Mutating a minibinder against an aphid nucleoplasmin-like protein

The target was the nucleoplasmin-like domain-containing protein from Aphidinae.

Target sequence: MDSLKLTLTTQTGVQFISIGDLTVDRAYPILKMVNKDTQYGRAIICTLEADEGTHLEAYLPKSVQLEDDEIFEFNARTNKNLKLIYKGQWRRAFNITFE

Starting binder sequence: SARARRRLKRRMNQYHQLLRRARRLVQQGEDIDEEIVRRLRRLQRNLRQALRESEEGTYEHDWLVGLADVVDSLLELVEQIYRQQQQ

A model of the two together, with the target as the first chain:
Amino acid sequence: MDSLKLTLTTQTGVQFISIGDLTVDRAYPILKMVNKDTQYGRAIICTLEADEGTHLEAYLPKSVQLEDDEIFEFNARTNKNLKLIYKGQWRRAFNITFE
Amino acid sequence: SARARRRLKRRMNQYHQLLRRARRLVQQGEDIDEEIVRRLRRLQRNLRQALRESEEGTYEHDWLVGLADVVDSLLELVEQIYRQQQQ
Repeated sequence: MDSLKLTLTTQTGVQFISIGDLTVDRAYPILKMVNKDTQYGRAIICTLEADEGTHLEAYLPKSVQLEDDEIFEFNARTNKNLKLIYKGQWRRAFNITFE
Repeated sequence: SARARRRLKRRMNQYHQLLRRARRLVQQGEDIDEEIVRRLRRLQRNLRQALRESEEGTYEHDWLVGLADVVDSLLELVEQIYRQQQQ
């Protein structure tokens, strides 16, 4: 399989998802984080591991902030041991936890 | 209220459907017609207005931020492809 075909196959496995569409109480391993300065504020985008080799891209709530060096250090780890859990809506916000 | 949340979720699902359609066309290298561009522009305007009306710190705002940012990036690419098709 040539490298272009492999690249396209890998990219088609990534899909955007909103936090509110995650399965409640499911732990999603975090594979990568990126800070992004959007027109609507600075936000962290997480790449999450899902079923069948699918990766999800989720924007964390804007209230969750990390410095660039914290993100760099997380991304550099060989064994990332951090998972995102959506706990449902709490009052007027998305309730998320990390383990 | 529960009704308001359900209406928001249905509306977001409709927006996600358009977004997935447009991303697939780009990824597969298919032609982009003017209707897709117009629908994405309308979606972008609607999302930006909804964001202006939303309250920071709420699930509505955070839901819209991600979607709006993705639509902004996709529309920029889609418009570039569409203009190239006109040459």

All structures and outcomes here were computed, not measured, with each effect judged by comparing predicted interfaces.

1. E56Y replaced a binder loop glutamate that formed a salt bridge with target K62. Versus the starting sequence, which served as the working design, the candidate was predicted to bind worse. Tyrosine packed against K62 without pairing charges, suggesting that a bulky neutral ring suited this spot poorly. E56 stayed.

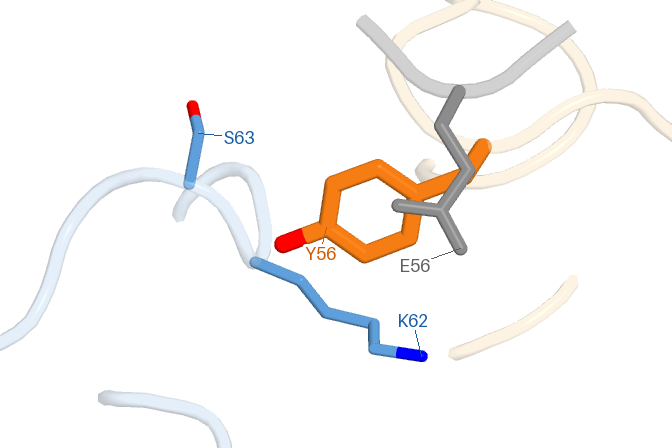
E56Y is shown near target K62 and S63, with the old side chain gray, the new one orange and target residues blue. Here and below, any dashes link polar atoms that lie close in one sampled model; only those that persist from model to model count as bonds in the text.

2. K9R changed a lysine in the binder's first helix that paired with target D21. The mutation had no appreciable effect on predicted binding and was left out. Arginine made the same salt bridge, so either positive side chain seemed adequate.

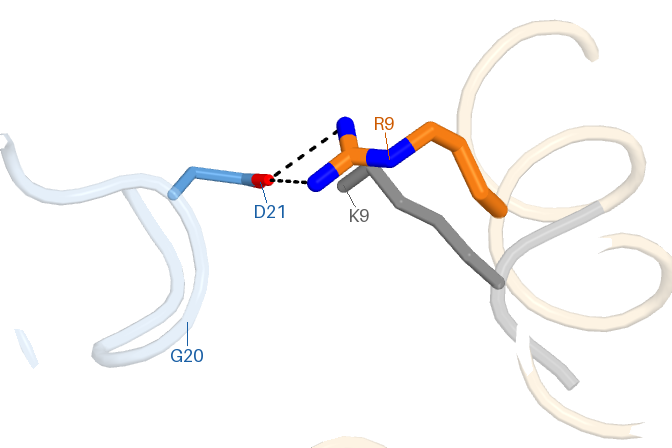
K9R is shown with target G20 and D21.

3. E55D/A68V shortened a loop glutamate that paired with target R92 and enlarged a third-helix alanine resting against target Y40. Together they strongly destabilized the modelled complex and were dropped. The binder could not be placed reliably, so contacts could not explain the loss, and neither mutation could be blamed alone.

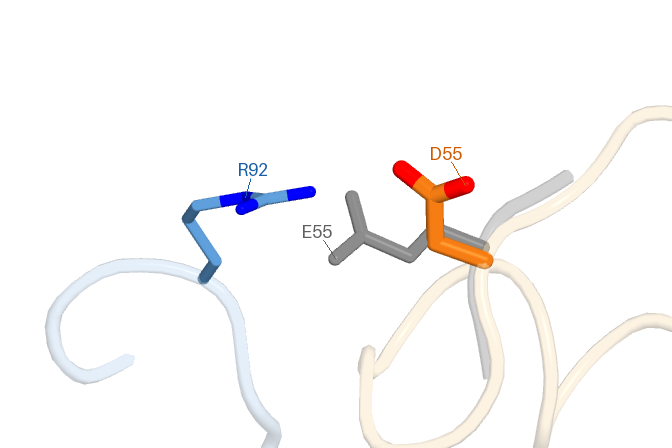
E55D is shown by target R92, with the candidate laid onto the earlier pose.

4. R5Y replaced a first-helix arginine that hydrogen-bonded to target Q89. The candidate was predicted to bind better and became the working design. Tyrosine only grazed Q89, while binder M12 gained packing against target D21. The benefit may have been indirect, since the ring's own contact did little to explain it.

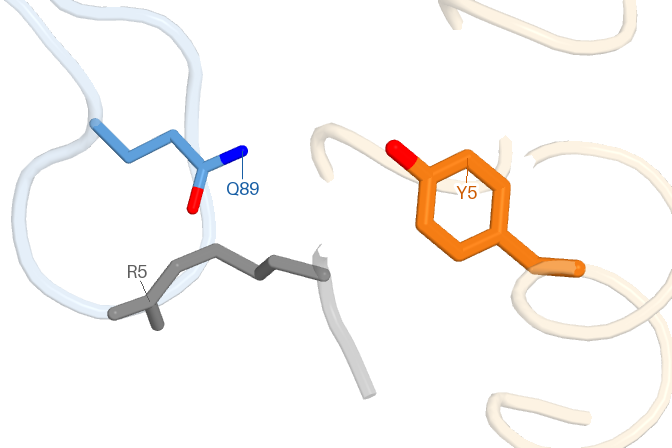
R5Y is shown by target Q89, with the old binder laid onto the new pose.

5. S73T added a methyl group to a third-helix serine that hydrogen-bonded to target K36. The computed effect was negligible, and serine stayed. Threonine kept the bond, probably because it also carries a hydroxyl, though binder M12 lost its packing against target D21.

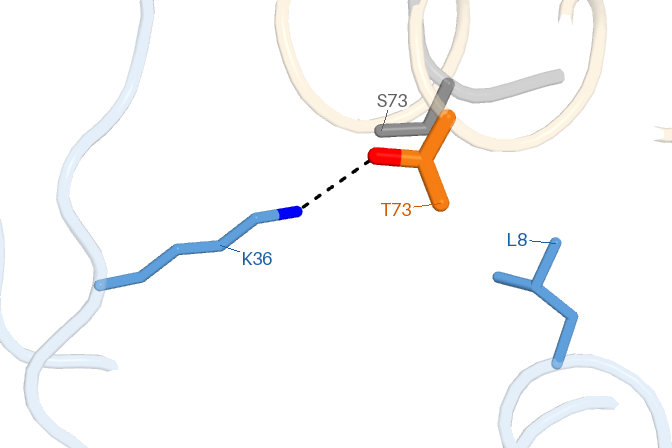
S73T is shown with target L8 and K36.

6. T58D/W63D changed a loop threonine lying against target R92 and a third-helix tryptophan that contacted target S18 and F94, hydrogen-bonding to the serine. The pair left predicted stability about unchanged and was not kept. Binder D58 added a salt bridge to R92, and D63 preserved the S18 bond and F94 contact. However, binder E55 lost its bridge to R92, H61 its bond to target K62, and M12 its packing against target D21. Gains and losses may have cancelled.

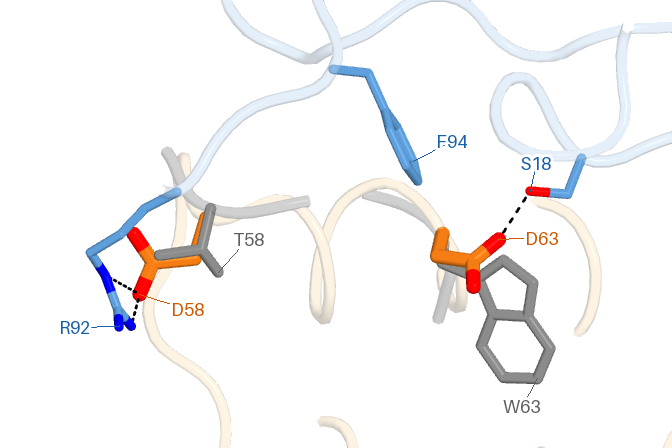
T58D/W63D is shown with target S18, R92 and F94.

7. K9R, now in the design carrying R5Y, again replaced the lysine paired with target D21. Versus the working design, it was predicted to bind about equally well, and lysine stayed. The salt bridge persisted while binder M12 lost its D21 contact, again suggesting that either positive residue could serve.

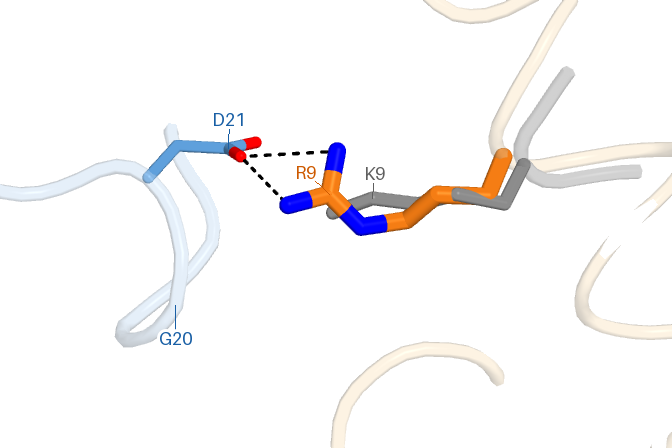
K9R is shown beside target G20 and D21.

8. M12Q replaced the first-helix methionine that lay against target D21. The computed effect was favorable, and the mutation joined R5Y in the working design. Glutamine scarcely reached D21, and binder W63 lost its hydrogen bond to target S18. These contacts did not explain the gain, although a polar amide may suit an acidic neighbor better than methionine does.

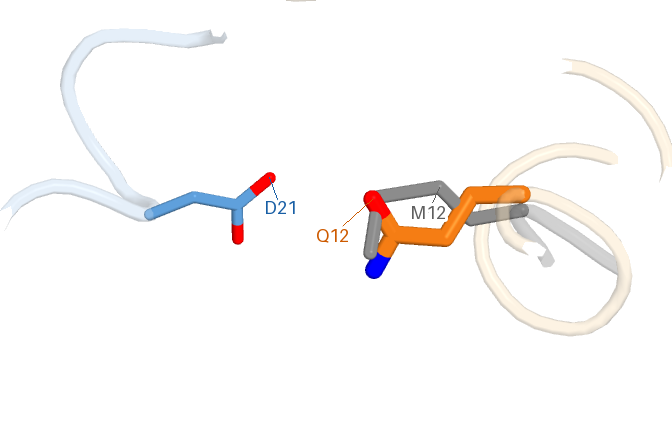
M12Q is shown with target D21.

9. V26Q/Q80R changed a first-helix valine with no consistent target contact and a third-helix glutamine that only brushed target D2. The pair stabilized the modelled complex, and both were carried forward. Binder Q26 packed against target K5 and L8, and R80 against target L4. Elsewhere, binder Q12 gained packing with target F16 and a hydrogen bond to D21, and binder H16 met target Q15, while some contacts with target K62 and F94 disappeared. Longer side chains plausibly reached the target's N-terminal helix better, but this candidate did not separate their contributions.

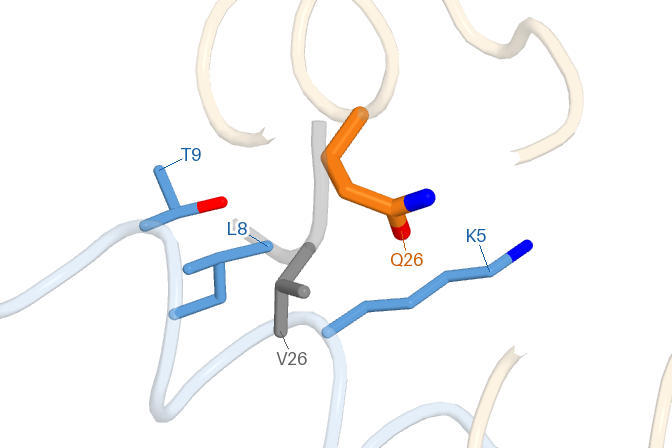
V26Q is shown with target K5, L8 and T9, with the old binder laid onto the new pose.

10. Q26I replaced the glutamine now resting against target K5 and L8. Versus the working design, it was predicted to bind worse, so Q26 stayed. Isoleucine made no lasting contact, and the recent gains at binder Q12 and H16 vanished, although contacts with target F94 and K36 returned. Like the earlier valine, isoleucine is nonpolar and branches near the backbone, which may have kept it from engaging this helix.

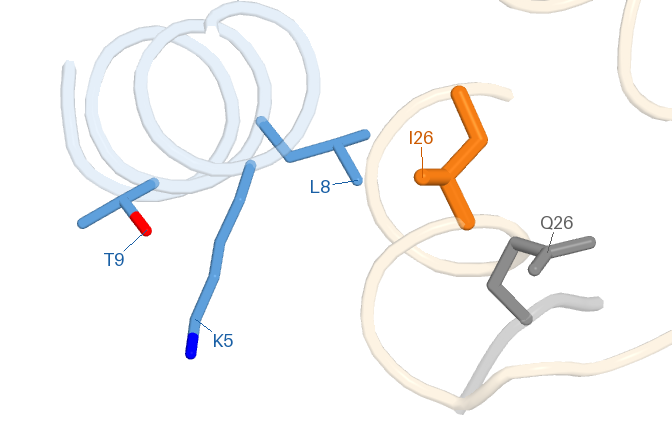
Q26I is shown with target K5, L8 and T9.

11. Y59F/L67G altered the third helix, where binder Y59 lay against target Q89, R92, A93 and F94 and shared a backbone hydrogen bond with R92, and binder L67 covered target F16. The predicted effect was strongly unfavorable, and the pair was discarded. Phenylalanine kept the tyrosine's contacts, but glycine hardly reached F16. Binder W63 also lost its packing with target F94, as did binder L77 and I81 with target L4, despite new contacts from binder Y5 and Q26. Glycine was the likelier cause, since it removes hydrophobic bulk and loosens helices, but it was not tested alone.

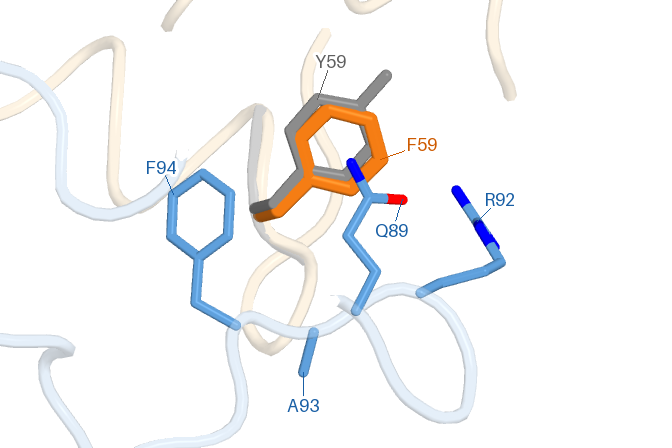
Y59F is shown with target Q89, R92, A93 and F94.

12. D69M replaced a third-helix aspartate nestled among target K36, T38 and Y59, with a salt bridge to the lysine and a hydrogen bond to the tyrosine. It greatly destabilized the modelled complex and was rejected. Methionine packed against target T38, Y40 and Y59 but made neither polar interaction, and binder W63 and V70 lost packing too. The site apparently needed the carboxylate more than extra hydrophobic surface.

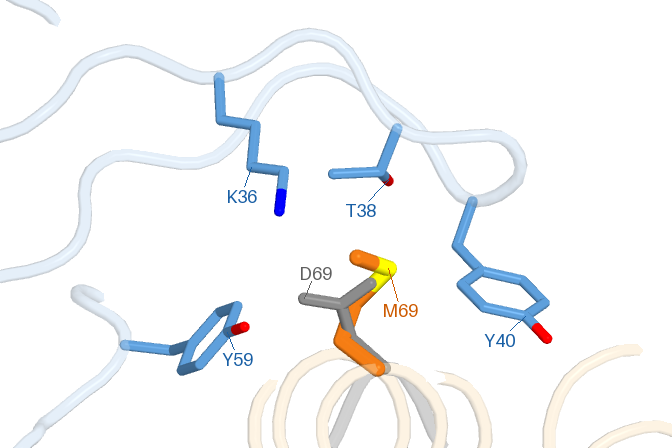
D69M is shown with target K36, T38, Y40 and Y59.

13. I81L reshaped a third-helix side chain that touched target L4. Versus the working design, it was predicted to bind about as well and was not adopted. Leucine reached both L4 and K5 on the target, suggesting that this patch accepted either hydrophobic shape.

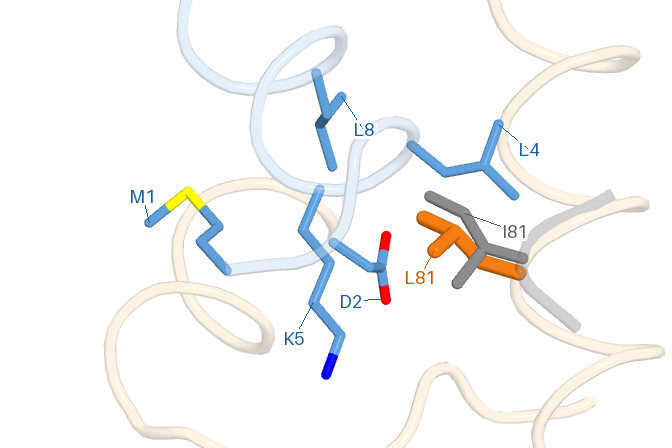
I81L is shown with target M1, D2, L4, K5 and L8.

14. Q26H exchanged the binder glutamine that contacted target K5 and L8. It had little computed effect, and glutamine stayed. Histidine settled against target L8 and T9. Like glutamine, it is polar and unbranched next to the backbone, which may explain why it held contact where valine and isoleucine had not.

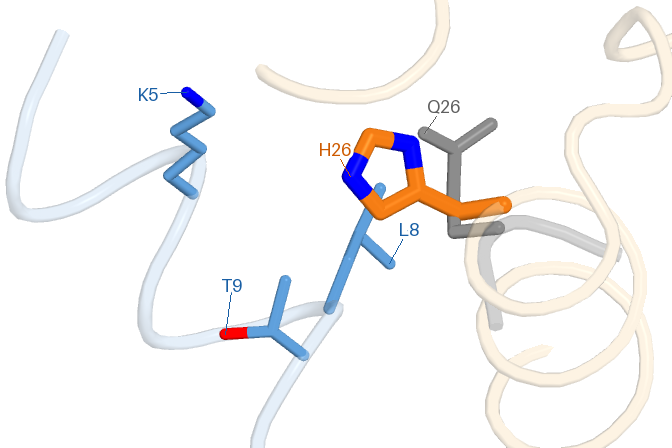
Q26H is shown with target K5, L8 and T9.

15. E55Q neutralized the binder loop glutamate paired with target R92. It left the complex's predicted stability essentially unchanged and was set aside. Glutamine made only glancing contact with R92, implying that this salt bridge contributed little.

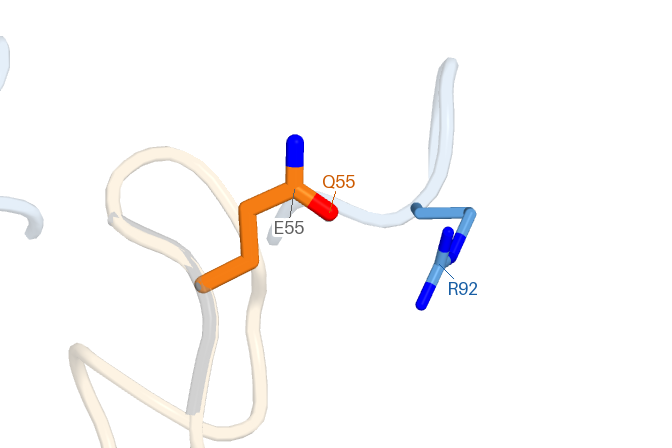
E55Q is shown with target R92.

16. E56A trimmed a binder loop glutamate that by now had no persistent target contact. The candidate was predicted to bind about as well as the working design, which was retained. Alanine also stayed clear of the target, while binder E60 gained a salt bridge with target R92. The earlier E56Y penalty may therefore have reflected the ring's bulk, or a salt bridge that mattered only in that earlier design.

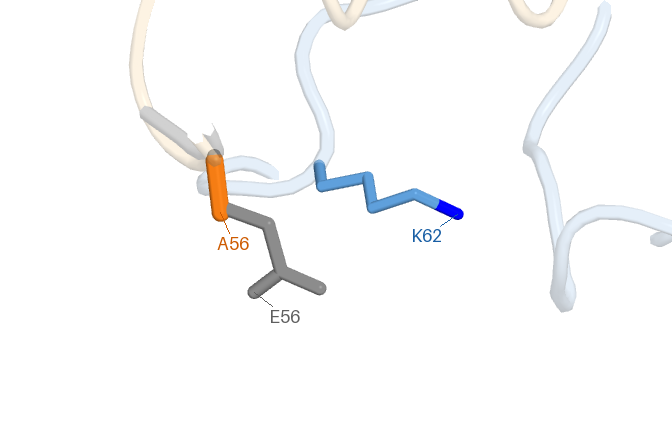
E56A is shown with target K62.

17. T58Q lengthened a binder loop residue that skimmed target R92 and A93. The predicted effect was neutral, and threonine stayed. Glutamine packed against R92 and hydrogen-bonded to it, and binder Q26 and I81 gained packing, but binder E55 lost its bridge to R92. As with T58D/W63D, one partner for this arginine seemed to displace another.

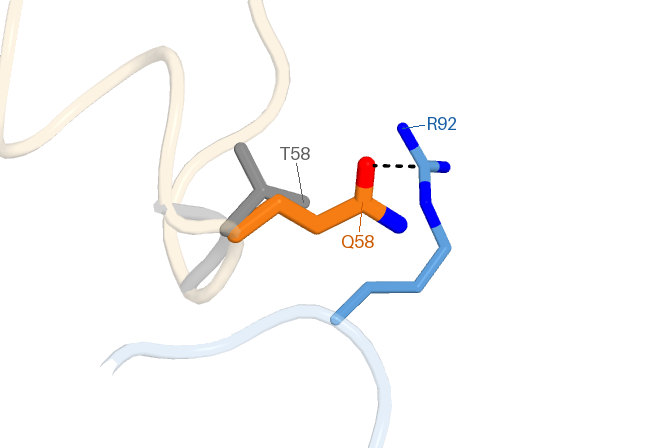
T58Q is shown with target R92.

The best design overall was candidate 9, carrying R5Y/M12Q/V26Q/Q80R. It was predicted to bind far better than the start, with a confidently modelled interface.

Final binder sequence: SARAYRRLKRRQNQYHQLLRRARRLQQQGEDIDEEIVRRLRRLQRNLRQALRESEEGTYEHDWLVGLADVVDSLLELVERIYRQQQQ

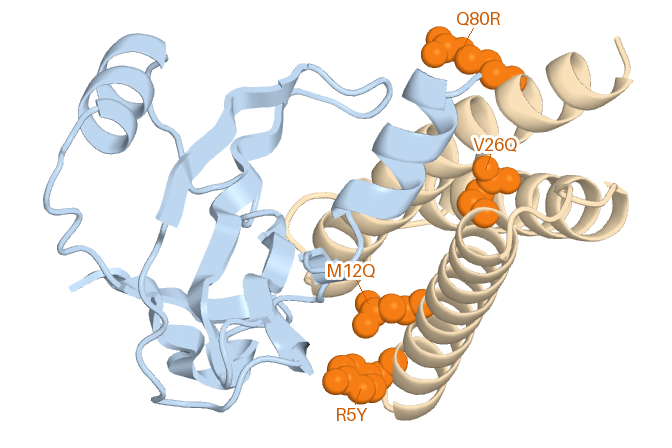
The final complex is shown with the target pale blue, the binder pale orange and the side chains that differ from the start as orange spheres.

The predictions favored a binder whose third helix combined specific polar contacts with broad packing. Binder D69 supplied a carboxylate for target K36 and Y59. An aromatic ring at binder position 59 lay against target Q89 and R92 through F94, hydrophobic L67 and V70 covered target F16, and binder R48, L51, V65, A68 and D72 surrounded target Y40. Many of these positions were never varied alone, so their roles rested mainly on modelled contacts.

Around that core, the predictions favored tyrosine at binder position 5 and glutamine at 12, and accepted either lysine or arginine at 9 opposite target D21. The target's N-terminal helix suited glutamine or histidine at binder position 26 and isoleucine or leucine at 81, alongside binder L77 and R80. Extra loop bonds to target R92 brought no predicted gain. The changes to avoid were methionine at binder position 69, isoleucine at 26, tyrosine at 56, and the pairs E55D/A68V and Y59F/L67G.